Shaping a minibinder against an AbiEi antitoxin domain

An isoleucine sits in a loop of our target, an AbiEi antitoxin C-terminal domain-containing protein from bacteria, offering a greasy side chain just beyond a glutamate and a glutamine. A helical minibinder of 63 residues is modelled against this loop and the surface around it.

The target sequence is: MRQGLYITVPLEARSSGEWIEDPWVVGSKALAPCYVGGWSACEHWGLTEQIFNEIALVTAKPIRKRRQTIQGTNFRVKAVASDQIFGTKTVWRNQSRVEVSDPSRTVIDMLDDPSFGGGIRHVVHALREYFAEHFDREGLLEYAERRGNRSVYKRLGYLIESRGFASDELTDVCAERMSTGVVDLDPSAPKVGRIVKRWNMRVNVDVSESNE

The starting binder is: QLFTEADRAREQRYARNLRAGVSRERIEQVIATTISDMAYYRDNPRMQVRARRKLRLLRRFLQ

In silico complex, binder last:
Amino acid sequence: MRQGLYITVPLEARSSGEWIEDPWVVGSKALAPCYVGGWSACEHWGLTEQIFNEIALVTAKPIRKRRQTIQGTNFRVKAVASDQIFGTKTVWRNQSRVEVSDPSRTVIDMLDDPSFGGGIRHVVHALREYFAEHFDREGLLEYAERRGNRSVYKRLGYLIESRGFASDELTDVCAERMSTGVVDLDPSAPKVGRIVKRWNMRVNVDVSESNE
Amino acid sequence: QLFTEADRAREQRYARNLRAGVSRERIEQVIATTISDMAYYRDNPRMQVRARRKLRLLRRFLQ
């Protein structure tokens, strides 16, 4: 259910977008500099067919609330340093420019924070589509390095190895670059399950093919 | 046969997610966004097929 100020709009019969403003445009104007990311970028790139009630945005603007309603649209917002606004594409919505994380940045952001990807099960589905249709090795590794969270390499390496998404060469790079501490596969899920020593990771969510 | 099984599983999961957590107003927003994505992908047949499938499922939910 939308909250906040409503603009009375005749059905989308009018010839311009001024009657129903695109939710991506609404968020992008309010939270600039920013980009549409996470599960919302997955929708644009065809990495998912699941619909989320909130639109996911990454902003360099300071925020107090991670969940915001702006002009009746619900947003999940993640604040980052300004130097973390990279790896985006400009998408035109009506006559407005909206920045969207490109496919490689989208999956890196979700491996960095699975909750921003709708949970690790959804991230695995998006990652499979990414490797099938959008794989860019150089971009993927560049963004993983620039993001600076070495847990990304653990999650990426474990997932591509266990699901067979990519070559042993890429898996080896992940193993070389990962950190030594133990992390959860999905930090937002209960801290239960076996530890996979090869990846220094608690596999606290079952991501095998049988649960797709 | 293989594509049929995967497509059915995807559609069933999508339909369950639509029923479980999404308002009518949000569905209407997503329909509008999907139409915009079809314009963005006008020269990409695969993405056009995906968008048309998505619209079909969304419209069934609203009826």

That isoleucine is Ile51, and the binder's Tyr14, Leu18, Val22 and Val30 gather around it. The binder's second helix also reaches target Pro23, His44 and Arg93, while its first and third helices point arginines at target Glu49, Glu129 and Glu133. All structures and outcomes here are computed, not measured. Each candidate is made from, and compared with, the best design so far, called the parent.

Is Thr33Leu + Leu58Gly predicted to make a better binder than the parent? No, a poorer one. In the parent, Thr33 on the second helix rests against target Arg93, and Leu58 on the third grazes Ile51. The candidate has no reliable pose, so contacts cannot explain the loss, though glycine may destabilize the third helix.

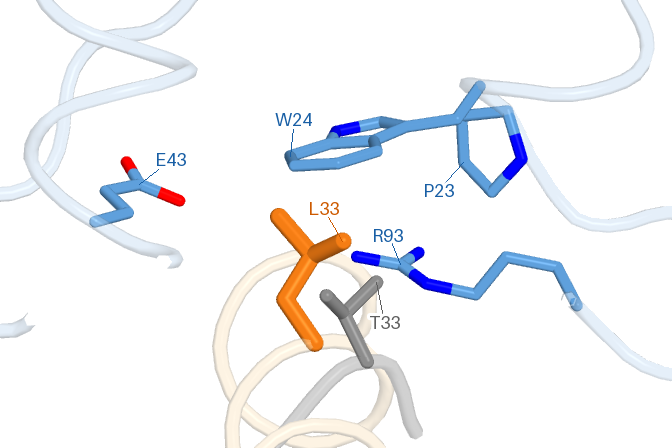
Thr33Leu laid onto the parent's pose, with the old side chain gray, the new one orange, and target Pro23, Trp24, Glu43 and Arg93 blue. Here and below, any dashes link polar atoms that lie close in one sampled model; a bond that most other predictions lack is treated as absent in the text.

What should we expect Asn17Glu + Ser36Gly to do to binding? The prediction is stronger binding, and both substitutions carry forward. On the first helix, Glu17 keeps asparagine's contact with target Gln50 and adds a hydrogen bond to the Ile51 backbone. On the second, Gly36 gives up serine's contact with target Arg93. Binder Leu18 and Val30 also ease away from Ile51. Neither substitution can claim the gain alone.

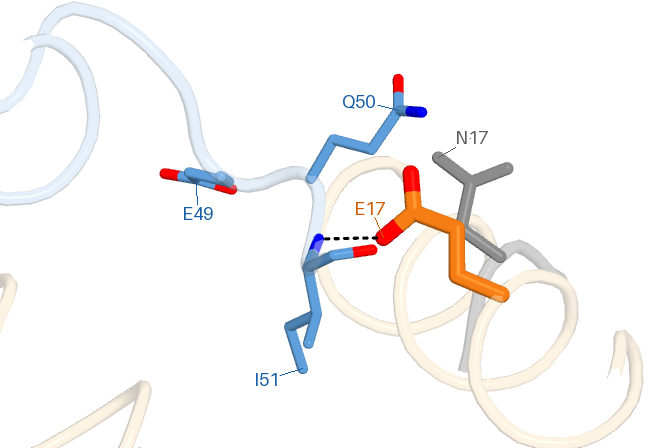
Asn17Glu beside target Glu49, Gln50 and Ile51.

Is Ala32Ile a help, a hindrance or neither? A large predicted help, and this candidate becomes the parent. Alanine at this second-helix position has no lasting contact, whereas isoleucine reaches target Ile20, Asp22 and Pro23. The pose shifts, and binder Arg13 now meets target Glu49. The branched side chain probably pays off by covering a partly nonpolar patch beyond alanine's reach.

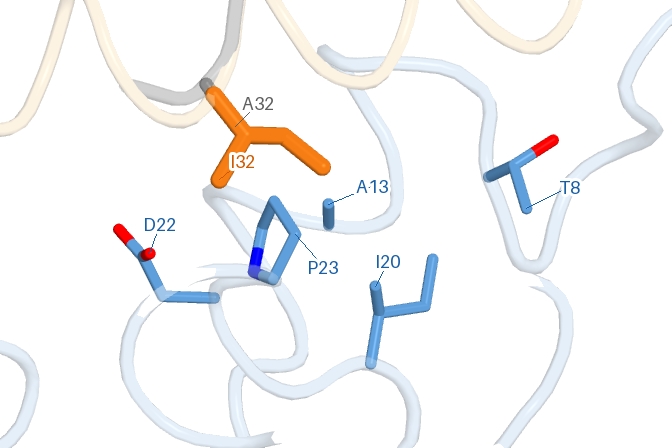
Ala32Ile with target Ile20, Asp22 and Pro23.

Which is modelled to bind more tightly, Arg10His + Glu28Ser or the parent? Neither; they look equivalent, and the parent stays. His10 on the first helix still leans on target Glu49, but without arginine's salt bridge. Position 28 on the second helix has no steady partner before or after. That particular salt bridge therefore seems dispensable.

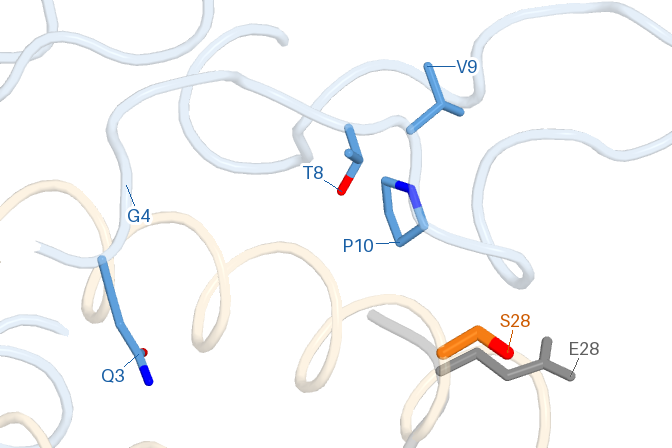
Glu28Ser with target Thr8, Val9 and Pro10.

Can Arg10Ile + Ile32Arg out-bind the parent? No, it is predicted to fall far short. Ile10 touches target Glu49 but cannot form a salt bridge. Arg32 keeps target Ile20 while losing Asp22 and Pro23, and binder Thr33 loses Pro23 too. Since His10 managed without the bridge, suspicion falls on placing a long, charged side chain on the nonpolar patch, although the two effects are not separated.

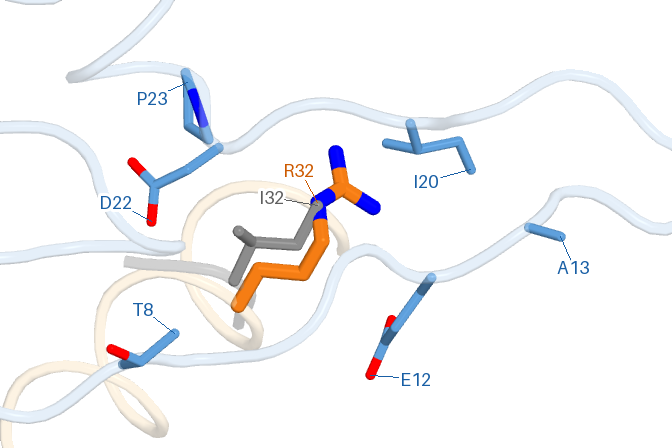
Ile32Arg with target Glu12, Ile20, Asp22 and Pro23.

Does Ile32Val weaken the interaction? No, predicted binding is essentially unaffected, and the parent keeps isoleucine. Valine is one carbon smaller but covers the same target residues, Ile20, Asp22 and Pro23. Either branched hydrophobic side chain appears big enough for this patch.

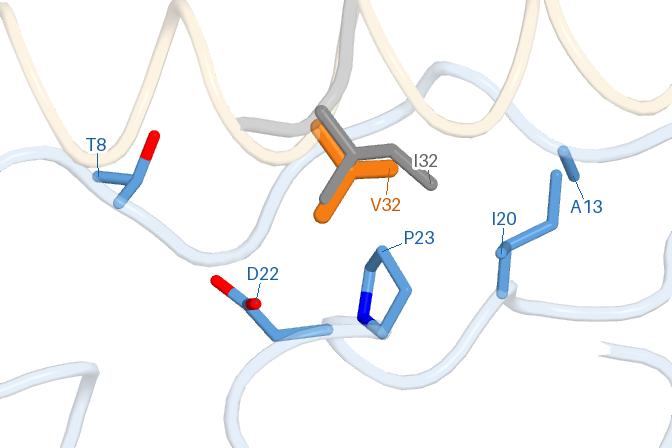
Ile32Val against target Ile20, Asp22 and Pro23.

Is the Val30Leu candidate a better binder than the parent? Yes, it is predicted to be far better, and it takes over as parent. Valine on the second helix only brushes target Ile51, while the longer leucine settles against it. The pose shifts too: binder Glu17 gains contact with Ile51, Arg10 moves its salt bridge from target Glu49 to Glu129, and Arg13 pairs with Glu49 as Arg50 lets go. The gain may reflect this whole rearrangement as much as the leucine's reach.

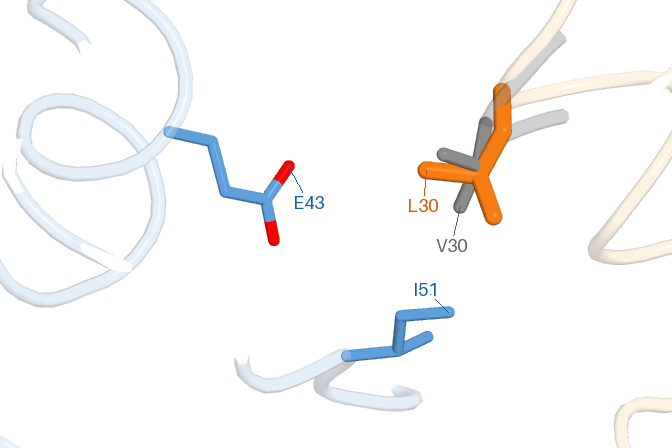
Val30Leu with target Glu43 and Ile51.

What is Arg26Leu likely to do to binding? It is predicted to weaken it greatly. Arg26, early in the second helix, donates a hydrogen bond to the backbone of target Phe52 and lies against Asn53. Leucine's side chain cannot make that bond, a plausible cause of the loss, but the candidate cannot be placed confidently enough to inspect its contacts.

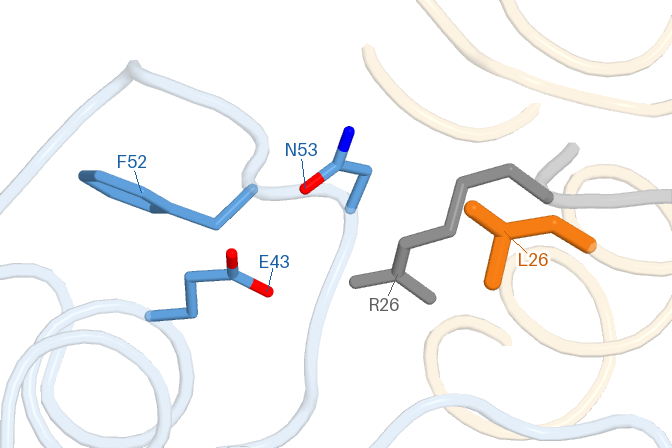
Arg26Leu with target Glu43, Phe52 and Asn53.

What is the verdict on Glu17Asn: help, hindrance or neither? Neither, by prediction, so Glu17 stays. The restored asparagine touches target Ile51 and hydrogen bonds to the backbone of Glu49 instead of Ile51, suggesting that either bond will do. The tie hints that Ser36Gly mattered in the earlier pair, though the parent has since changed. Binder Leu30 also loses its Ile51 contact at no evident cost, so that contact alone may not explain leucine's benefit.

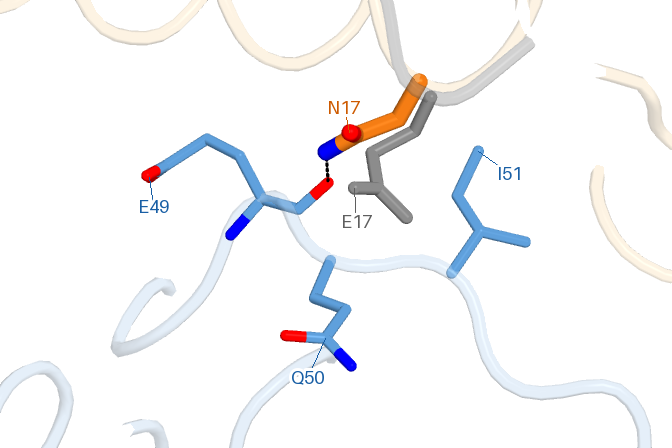
Glu17Asn beside target Glu49, Gln50 and Ile51.

Between Gly36Glu and the parent, which should bind more tightly? The parent, by a wide predicted margin. Glycine scarcely meets target Arg93. Glutamate presses against that arginine but also brings its negative charge near target Asp22. Repulsion, perhaps with crowding, seems to outweigh the added contact.

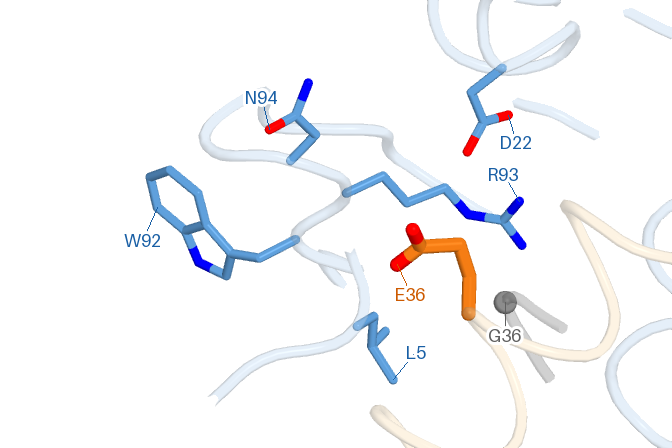
Gly36Glu with target Asp22, Trp92 and Arg93.

Can Glu17His beat the parent? No, its computed binding falls well short. Histidine still lies against target Gln50 and Ile51, but the backbone hydrogen bond is gone, and binder Arg13 loses its packing against Glu49. New hydrogen bonds from binder Arg26 and Gln29 and a salt bridge from Arg50 do not compensate. The ring may be poorly shaped to reach the loop's backbone.

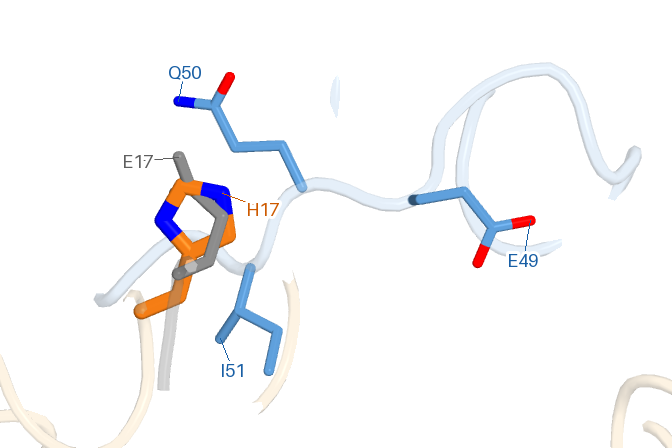
Glu17His beside target Glu49, Gln50 and Ile51.

Does Gln29Tyr loosen the binder's hold? Yes, the modelled interaction is much weaker. Gln29 on the second helix touches target Pro23 and hydrogen bonds to Thr73. Tyrosine keeps Pro23, adds Ile20 and bonds to target Arg14 instead. Binder Glu28 and Arg10 gain salt bridges, while Arg26 slips off target Asn53. The Thr73 bond and the original fit may be worth more than all these additions.

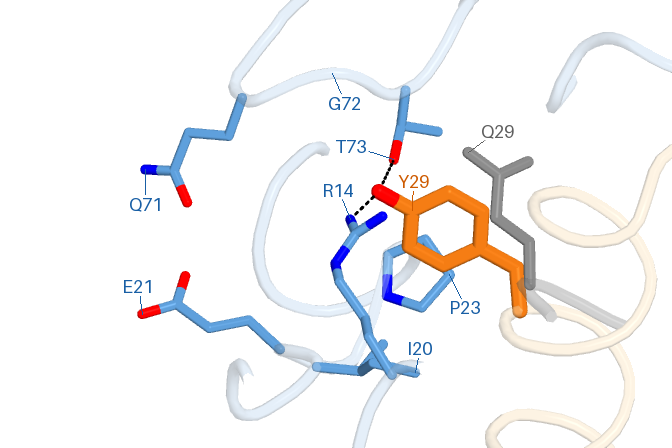
Gln29Tyr with target Arg14, Ile20, Pro23 and Thr73.

Does Glu17Tyr make a better binder than the parent? No, a far poorer one in the prediction. Tyrosine keeps contact with target Gln50 and Ile51 but trades the Ile51 backbone bond for a hydrogen bond to Gln50. Binder Arg10 and Arg13 lose their salt bridges, though Arg50 gains one. As with histidine, a ring that misses the backbone appears to unsettle the first helix's contacts.

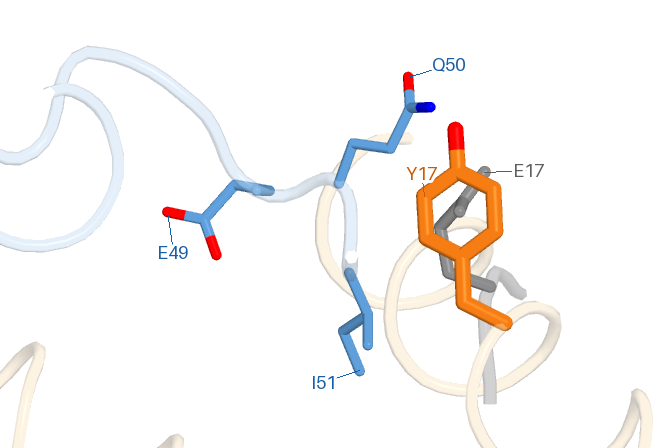
Glu17Tyr beside target Glu49, Gln50 and Ile51.

How should Leu18Arg + Asp37Asn affect binding, if at all? It is expected to weaken it sharply. In the parent, Leu18 on the first helix rests on target Ile51, while Asp37 on the second hydrogen bonds to His44 and forms a salt bridge with Arg93. No dependable pose emerges for the candidate. Adding a charge beside Ile51 or removing one beside Arg93 could each be responsible.

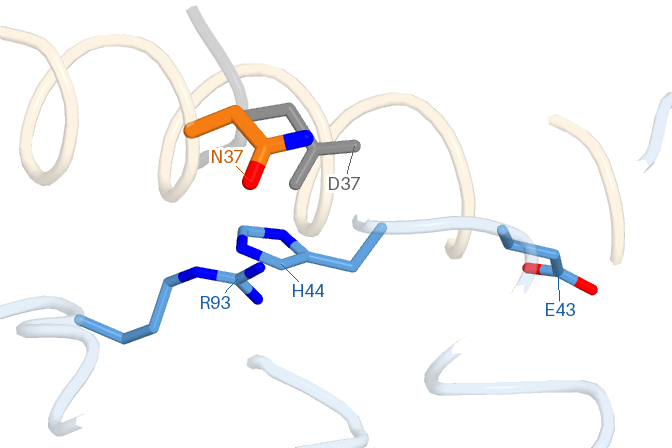
Asp37Asn laid onto the parent's pose, with target Glu43, His44 and Arg93.

Does Tyr40Arg + Arg50Phe help, hinder or do neither? It is a large predicted hindrance. Tyr40 on the second helix nestles against target His44, Trp45 and Val91, whereas arginine keeps only His44, adding a hydrogen bond to it. On the third helix, Arg50 skims target Gly46 and Glu49, and phenylalanine finds no stable partner. Binder Thr33 also loses target Pro23 and Trp24. Lost aromatic packing is a reasonable explanation, but either substitution may contribute.

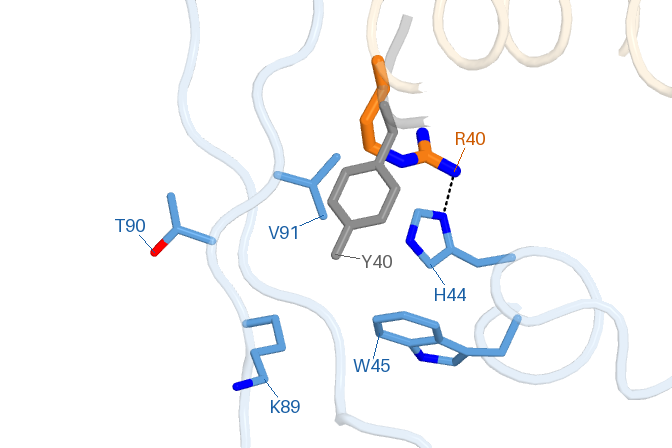
Tyr40Arg with target His44, Trp45 and Val91.

Which holds the target more tightly, Arg10Asp + Gln29Ala or the parent? The parent is predicted to, by a long way. Asp10 loses arginine's contacts with target Glu49 and Glu129, which probably repel it. Ala29 loses the hydrogen bond to target Thr73 and hardly reaches Pro23. The pose shifts, and binder Arg13's salt bridge and Val22's contact with Ile51 disappear. The blame cannot be assigned to one substitution.

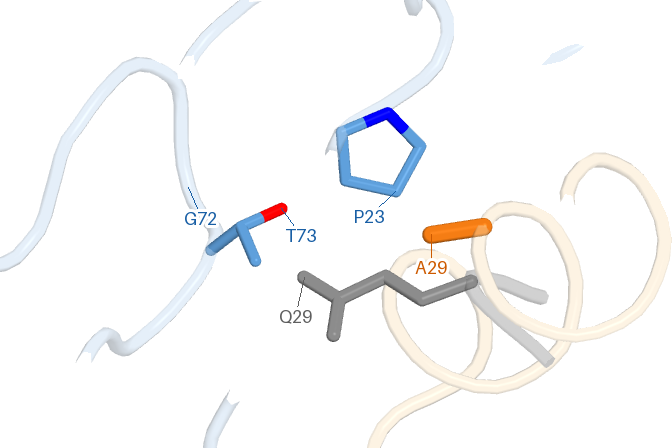
Gln29Ala with target Pro23, Gly72 and Thr73.

The best design overall carries Asn17Glu + Val30Leu + Ala32Ile + Ser36Gly. It is predicted to bind far better than the starting design, with a confidently modelled interface.

Its sequence is: QLFTEADRAREQRYARELRAGVSRERIEQLIITTIGDMAYYRDNPRMQVRARRKLRLLRRFLQ

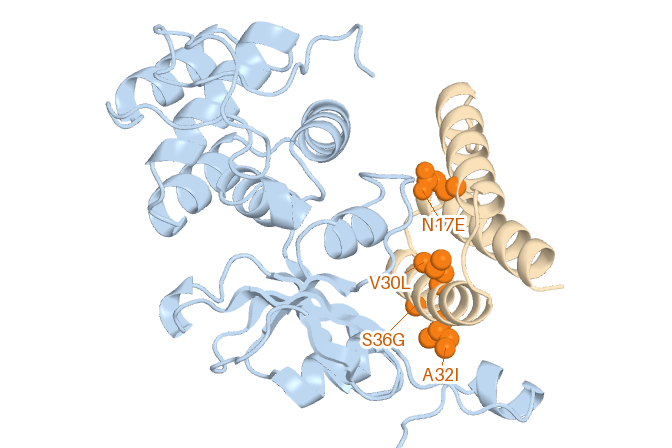
The final complex, with the target pale blue, the binder pale orange, and side chains that differ from the start as orange spheres.

The predictions favor a binder that covers the target's nonpolar patches. The clearest gains come from leucine at binder position 30, which joins Tyr14, Leu18 and Val22 around target Ile51, and from isoleucine at 32, over target Ile20 and Pro23, where valine serves equally well. They also favor well-placed hydrogen bonds: glutamate or asparagine at 17 and arginine at 26 for the backbone of the Ile51 loop, and glutamine at 29 for target Thr73. Position 36 looks best kept small.

Binder Asp37 and Tyr40, around target His44, seem worth keeping, as do Thr33 and Leu18, though all were changed only in pairs. With the same caveat, position 10 faces acidic target residues and appears to accept arginine or histidine. The predictions argue against histidine or tyrosine at 17, leucine at 26, tyrosine at 29 and glutamate at 36, and less directly against aspartate at 10 and arginine at 32.